# Reading a nanobody interface on a NIPSNAP domain-containing protein

Target, a NIPSNAP domain-containing protein from Bacteroidota: MRKIITLLTVLLVSSLVMGQNQERLSVHFFDVPQNLESEFLKFNSEVNKTLENAGYGKNFYKLYRVKNSDQEKTLRYFQISSYTSDKHYEMTHDVGKEYEDLWNEMWDSEIGKKVWTFDNKTHIYRKVFRVEN

Starting nanobody, numbered sequentially along the chain shown: EVQLVESGGGLVQAGGSLRLSCAASGSILSLSLMGWYRQAPGKQRVVVASIRRSGSSKYSNSVKGRFTISRDNAKNTVYLQMNSLKPEDTAVYYCWLPRTIDFQYWGQGTQVTVSS

The two are predicted to dock like this:
Amino acid sequence: MRKIITLLTVLLVSSLVMGQNQERLSVHFFDVPQNLESEFLKFNSEVNKTLENAGYGKNFYKLYRVKNSDQEKTLRYFQISSYTSDKHYEMTHDVGKEYEDLWNEMWDSEIGKKVWTFDNKTHIYRKVFRVEN
Amino acid sequence: EVQLVESGGGLVQAGGSLRLSCAASGSILSLSLMGWYRQAPGKQRVVVASIRRSGSSKYSNSVKGRFTISRDNAKNTVYLQMNSLKPEDTAVYYCWLPRTIDFQYWGQGTQVTVSS
């Protein structure tokens, strides 16, 4: 009885830990200069196509533009992507050469220099979990 | 699939120099952006320097003029030459590689300690 109860307790704890793989999002806020918007939308569309071709669905990276801009000549954007597990996250970032080439080209482009900043000023990135209630 | 291995950290007197190296290995060898972050005790991890495949580089204001980032694309290696070191440069230094904007590789870190 005690050994069976201990084994069941360990199995229940292990199952709860293993079964708590929650939906998570990557959430980005950033600004796009107006003169770069068409190129940025083309990039986002091309990347989404690589994910669609790999079977991850259409519009994997969802873009939202703030309806009324707070600043002249810049457009405020919000981008989200959704993941069901750590494995799903890893696989959707390893979809092949075309995906990698798009990102490599992006880093040297004006979009990569002006939109994708790492100084926590115009680009805010958060990984978030859905809160259960 | 990409691994980043830092080396060159250690203990040095104020005013001294260290050279950090980061070797990248794995399935992606044509890398367009690499860099260094550091994390001082009790603080957030912050960017120190970054370098593009073209050689174009950026520095935080706290290290500009003292630190030089460089890369050897044939060896998939990035370097950080740290001169005129100060005690406030004491931190764990992390090699960093953003594969995409939200998928980034990090090294395990190398300790740099600058004594007064």

Every structure and every outcome here is a model's prediction; none has been tested at the bench.

## S to G at position 32

Q: The starting nanobody is the current lead. Its S32, in CDR1, rests against N104 and W107 of the target. A mutant carries one replacement, S to G at position 32. Does it weaken the interaction between binder and target?

A: No, the interaction is predicted to tighten, and by a large margin. The mutant becomes the current lead. G32 makes only slight contact with target N104, while the binder's D102 now also reaches target H28. The contacts alone don't explain so large a gain; perhaps the smaller residue simply suits this spot better.

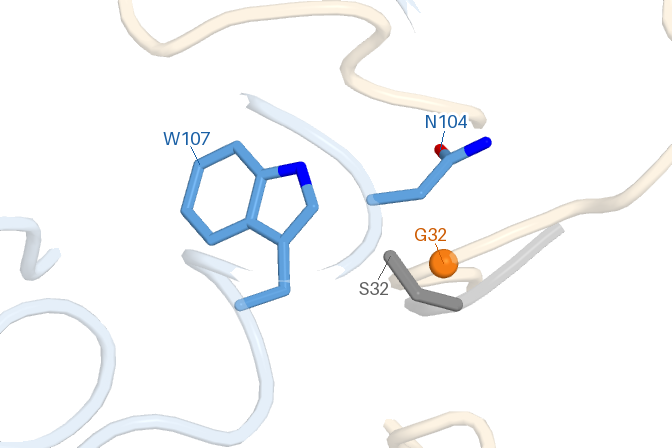
S to G at position 32 of the binder, shown with target residues N104 and W107; the old side chain is gray, the new one orange and the target's residues blue. These views use one predicted model apiece and draw its polar contacts as dashes; only those that persist from model to model count as bonds in the text.

## I to F at position 28, with D to E at position 102

Q: I28, in CDR1, has no lasting contact with the target. D102, in CDR3, hydrogen-bonds to target S26, sits against H28 and Y125, and makes a backbone hydrogen bond to Y89. Claim: the mutant with both replacements and the current lead bind the target about equally. True or false?

A: False; the mutant is predicted to bind far worse, and the lead stays as it was. The model can't place this mutant with any confidence, so there are no new contacts to read. Nor can the pair alone say which replacement does the harm.

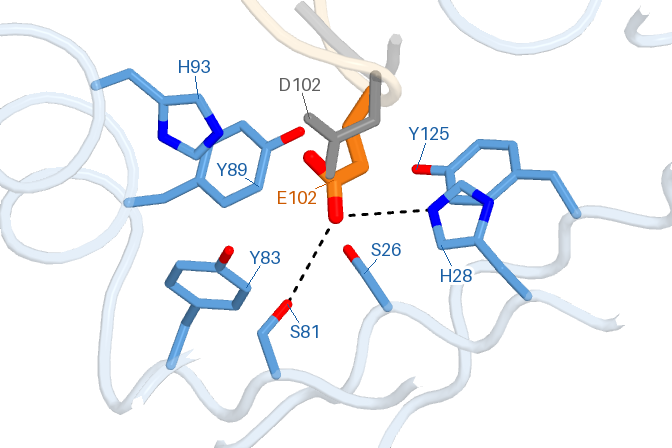
D to E at position 102 of the binder, with target residues S26, H28, S81, Y83, Y89, H93 and Y125.

## L to S at position 31, with L to R at position 33

Q: Both leucines are in CDR1. L31 only grazes target N104, whereas L33 lies against W107 and F118. What is the expected binding outcome of replacing both?

A: Probably much diminished binding, so the lead is unchanged. R33 still lies against target W107 and hydrogen-bonds to its backbone, but contact with F118 is gone. Nearby, the binder's R52 gains a salt bridge to D108 and loses a hydrogen bond to the backbone of G112. A likely reason is that a charged side chain is a poor substitute for a greasy one beside aromatic rings, though S31 may contribute too.

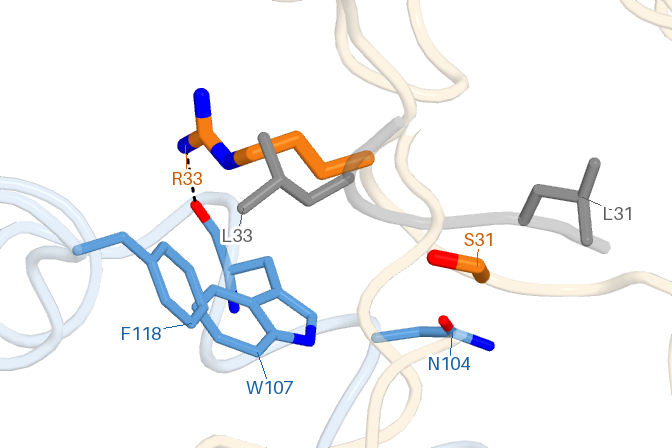
L to R at position 33 and L to S at position 31 of the binder, with target residues N104, W107 and F118.

## G to R at position 32, with R to Y at position 53

Q: In the current lead, G32 brushes target N104, and R53, in CDR2, lightly touches N104, E105 and D108. I'm tempted to drop the mutant with both replacements from the panel. Would that mean missing a better binder?

A: No, drop it; binding is predicted to decline sharply. The lead keeps G32 and R53. No trustworthy placement emerges for the mutant, so its contacts can't be described. Bulk at position 32 may be one problem, but the two replacements come together and can't be separated.

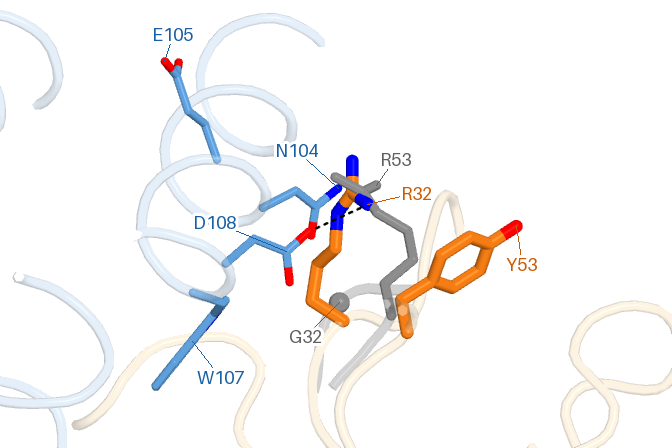
G to R at position 32 and R to Y at position 53 of the binder, with target residues N104, E105, W107 and D108.

## D to E at position 102

Q: Here the replacement at position 102 comes alone. In the lead, D102 hydrogen-bonds to target S26, touches H28 and Y125, and bonds through its backbone to Y89. Does D to E weaken the interaction?

A: Yes, it is predicted to weaken it greatly, and D102 stays in the lead. E102 hydrogen-bonds to target S26 and H28 and lies against S26 and Y125, but the backbone hydrogen bond to Y89 disappears. The binder's R52 also loses its contact with D108. The charge is the same, so the extra length of glutamate is the likely culprit, perhaps by disturbing the backbone here.

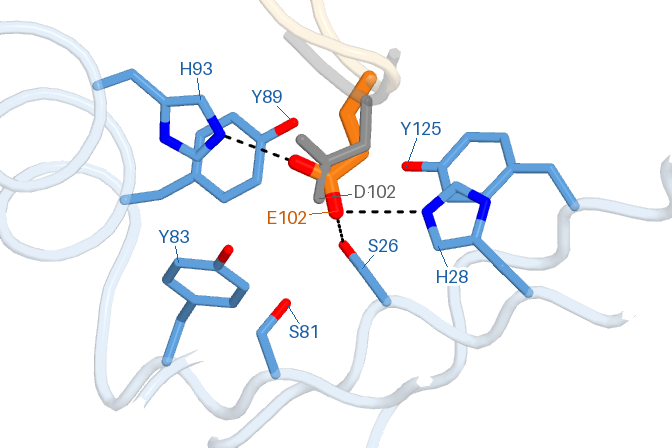
D to E at position 102 of the binder as a single replacement, with target residues S26, H28, S81, Y83, Y89, H93 and Y125.

## L to V at position 33

Q: L33 sits against target W107 and F118. Claim: the mutant with V at position 33 and the current lead bind about equally. True or false?

A: False; the mutant is predicted to bind worse, and L33 remains. V33 touches the same two target residues. Valine is also hydrophobic but smaller, so it probably covers less of the aromatic surface.

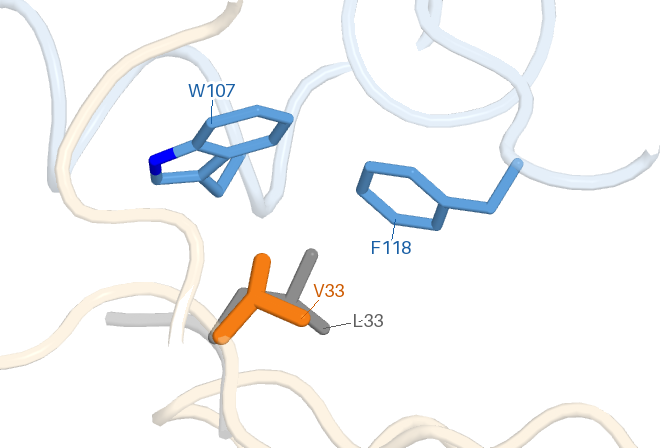
L to V at position 33 of the binder, with target residues W107 and F118.

## G to S at position 32, with R to L at position 99

Q: G32 grazes target N104. R99, in CDR3, lies against E100 and forms a salt bridge with it. What is the expected binding outcome of replacing both?

A: Probably much diminished binding; the lead keeps both residues. S32 now rests on target N104, and L99 makes a backbone hydrogen bond to W107, but the salt bridge to E100 is gone. An uncharged leucine cannot replace that attraction, which plausibly matters, although the return of serine at position 32 may also cost something.

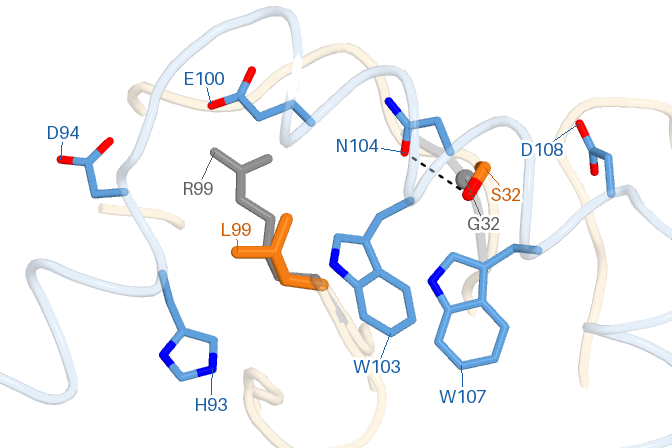
R to L at position 99 and G to S at position 32 of the binder, with target residues H93, D94, E100, W103, N104, W107 and D108.

## R to W at position 52, with R to Y at position 53

Q: R52, in CDR2, hydrogen-bonds to the backbone of target W107 and G112 and lies against D108 and K113. Its neighbor R53 touches N104, E105 and D108 only lightly. I'm tempted to leave this double mutant out. Would that mean missing a better binder?

A: No, leave it out; predicted binding falls steeply, and the lead is unchanged. The model offers no reliable placement. Tryptophan lacks arginine's charge and much of its hydrogen-bonding capacity, which may be why position 52 tolerates it poorly, but this pair cannot assign the blame.

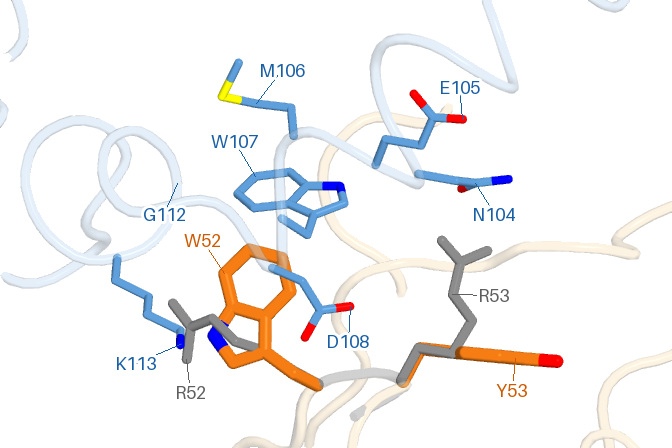
R to W at position 52 and R to Y at position 53, with the mutant laid onto the earlier design's pose and target residues N104, E105, M106, W107, D108, G112 and K113.

## Q to E at position 104

Q: Q104, near the end of CDR3, makes only slight contact with target F118. Does replacing it with E weaken the interaction?

A: Yes, the interaction is predicted to weaken, and Q104 stays. Yet E104 gains plenty: a salt bridge to target K127, a hydrogen bond to Y125 and contact with Y89. The whole pose shifts as well. Among the binder's other residues, V47 reaches F118 and R99 pairs with E90, while S30 loses its backbone hydrogen bond to N104, R52 its contact with D108 and D102 its contact with H28. The new charge pairing apparently doesn't repay what the shift costs.

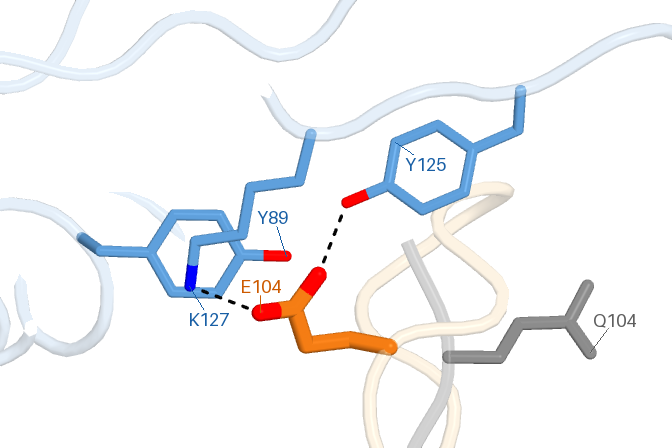
Q to E at position 104, with the old binder laid onto the new pose and target residues Y89, Y125 and K127.

## T to I at position 100, with F to S at position 103

Q: Both residues are in CDR3. T100 nestles against target H93, Y99 and W103, and F103 against Y89, E90 and H93. Claim: the mutant with both replacements and the current lead bind about equally. True or false?

A: False; the mutant is predicted to bind far worse, so T100 and F103 stay. Its placement is too uncertain to interpret. Swapping an aromatic ring for a small polar serine probably removes useful contact, but the change at position 100 may share the blame.

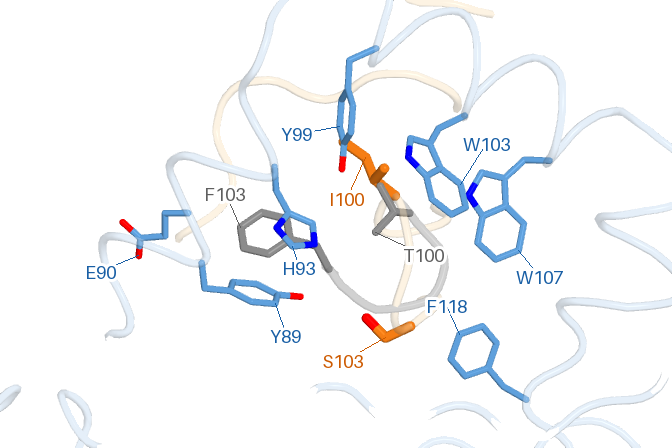
T to I at position 100 and F to S at position 103 of the binder, with target residues Y89, E90, H93, Y99, W103, W107 and F118.

## I to P at position 101, with D to E at position 102

Q: I101, in CDR3, lies against target H28, W103, W107, W116 and H123. D102 bonds to S26 and, through its backbone, to Y89, and touches H28 and Y125. What is the expected binding outcome of replacing both?

A: Probably improved binding, by a clear margin. P101 and E102 both enter the current lead. P101 keeps its contact with the three target tryptophans but leaves H28 and H123. E102 hydrogen-bonds to S26, H28, Y83 and H93, and its backbone bond to Y89 is retained. Since E102 fares badly beside I101, proline's rigidity may help by holding the loop in a shape that suits glutamate. P101 without E102 remains untested.

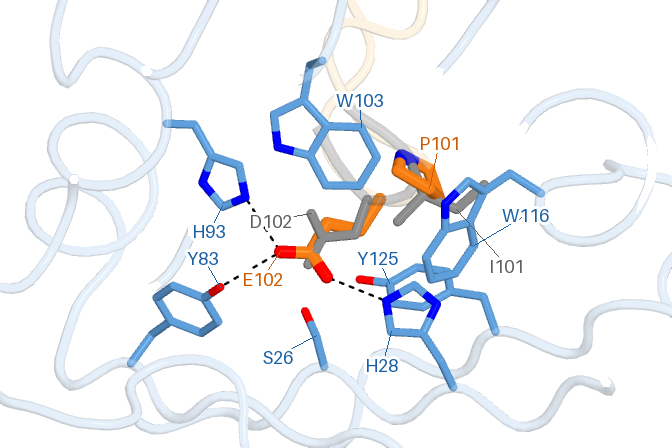
D to E at position 102 and I to P at position 101 of the binder, with target residues S26, H28, Y83, H93, W103, W116 and Y125.

## E to T at position 102

Q: In the new lead, E102 hydrogen-bonds to target S26, H28, Y83 and H93, bonds through its backbone to Y89, and lies against H93 and Y125. I'm tempted to drop the mutant with T here. Would that mean missing a better binder?

A: No, drop it; binding is predicted to decline, and E102 stays. T102 keeps the backbone bond to target Y89 and a hydrogen bond to H28, but loses those to S26, Y83 and H93. Threonine is shorter and uncharged, so it probably cannot serve as many polar partners.

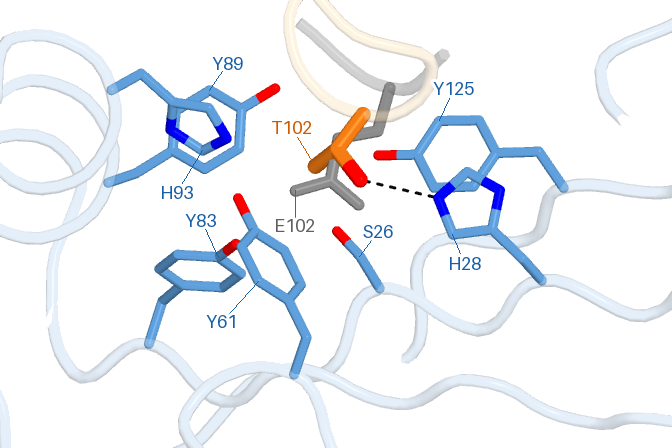
E to T at position 102 of the binder, with target residues S26, H28, Y61, Y83, Y89, H93 and Y125.

## S to Y at position 54

Q: S54, in CDR2, hydrogen-bonds to target D108 through both its side chain and its backbone. Does replacing it with Y weaken the interaction?

A: Yes, the predicted loss is large, and S54 stays. The model finds no dependable placement for the mutant. Tyrosine can still hydrogen-bond, so its much greater size is the likelier problem.

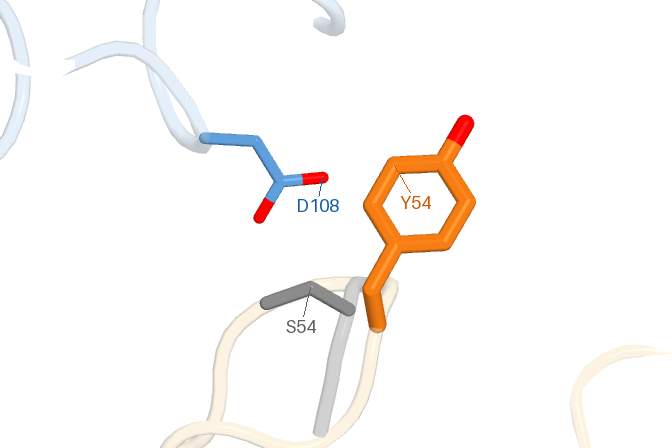
S to Y at position 54, with the mutant laid onto the earlier design's pose and target residue D108.

## R to W at position 52

Q: Now W comes to position 52 alone. R52 hydrogen-bonds to the backbone of target W107 and lies against D108 and K113. Claim: this mutant and the current lead bind about equally. True or false?

A: False; the mutant is predicted to bind far worse, and R52 stays. The binder settles in a different pose, where W52 lies against target Y99, E100, W103 and N104 and hydrogen-bonds to N104. New aromatic contacts apparently don't make up for losing arginine's charged, hydrogen-bonding side chain.

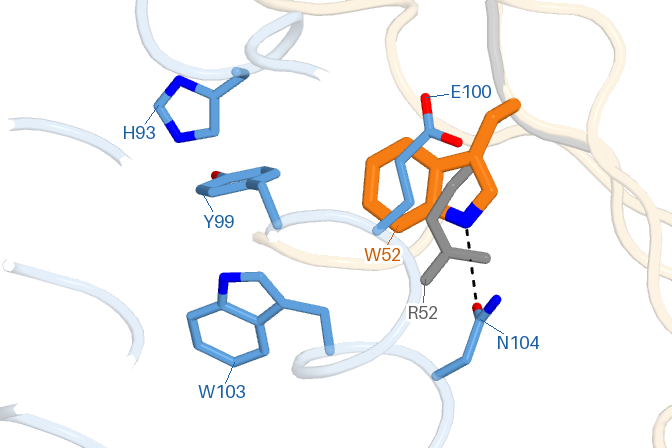
R to W at position 52, with the old binder laid onto the new pose and target residues H93, Y99, E100, W103 and N104.

## L to Y at position 29

Q: L29, in CDR1, barely meets target E100. What is the expected binding outcome of replacing it with Y?

A: Probably improved binding, by a clear margin, and Y29 joins the lead. It lies against target G96, K97 and E100 and makes a backbone hydrogen bond to E100. Elsewhere in the binder, R53 gains a backbone hydrogen bond to D108 and R99 a salt bridge to D94, while G32 loses its backbone bond to N104 and S54 its side-chain bond to D108. The larger aromatic side chain probably helps by covering more of the target.

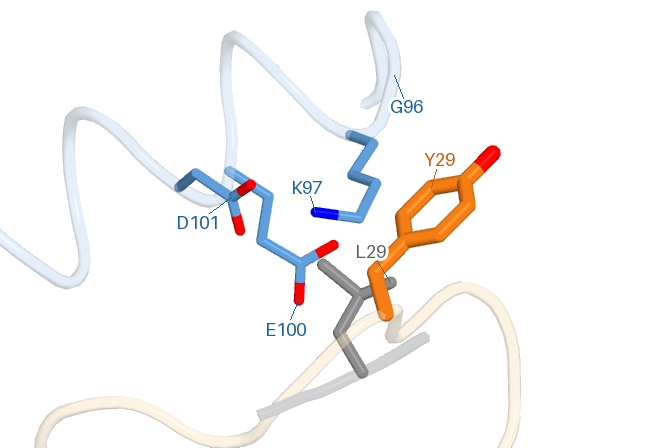
L to Y at position 29 of the binder, with target residues G96, K97, E100 and D101.

## The best design

The overall best is this Y29 mutant, which also carries G32, P101 and E102. It is predicted to bind far better than the starting nanobody, through an interface the model places with confidence.

Final nanobody: EVQLVESGGGLVQAGGSLRLSCAASGSIYSLGLMGWYRQAPGKQRVVVASIRRSGSSKYSNSVKGRFTISRDNAKNTVYLQMNSLKPEDTAVYYCWLPRTPEFQYWGQGTQVTVSS

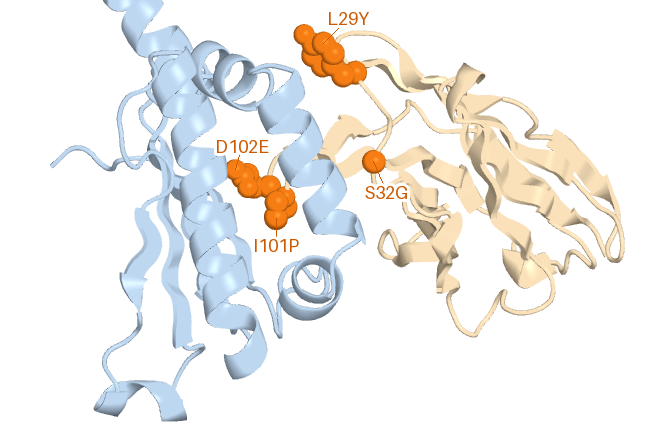
The whole final complex, with the target pale blue, the binder pale orange and the side chains that differ from the start as orange spheres.

## What this target wants from a binder

The predictions favor a binder that matches the target's mix of aromatic and charged residues. In CDR1, they favor a tyrosine at position 29, glycine at 32 and leucine at 33, where even valine falls short. In CDR2, keep arginine at 52, which tryptophan fails to replace whether alone or paired, and a small serine at 54, beside D108.

In CDR3, proline at 101 and glutamate at 102 are best treated as a unit: glutamate beside isoleucine does poorly, and threonine beside proline loses ground. Arginine at 99, facing D94 and E100, and phenylalanine at 103, against Y89 and H93, also look valuable, but each was changed only alongside another residue, so that advice is less certain.

Avoid bulk at positions 32 and 54, though at 32 the evidence for this comes from a paired change. Avoid adding a negative charge at 104, even though it finds a partner in K127. A new contact is worth having only if the rest of the interface stays in place.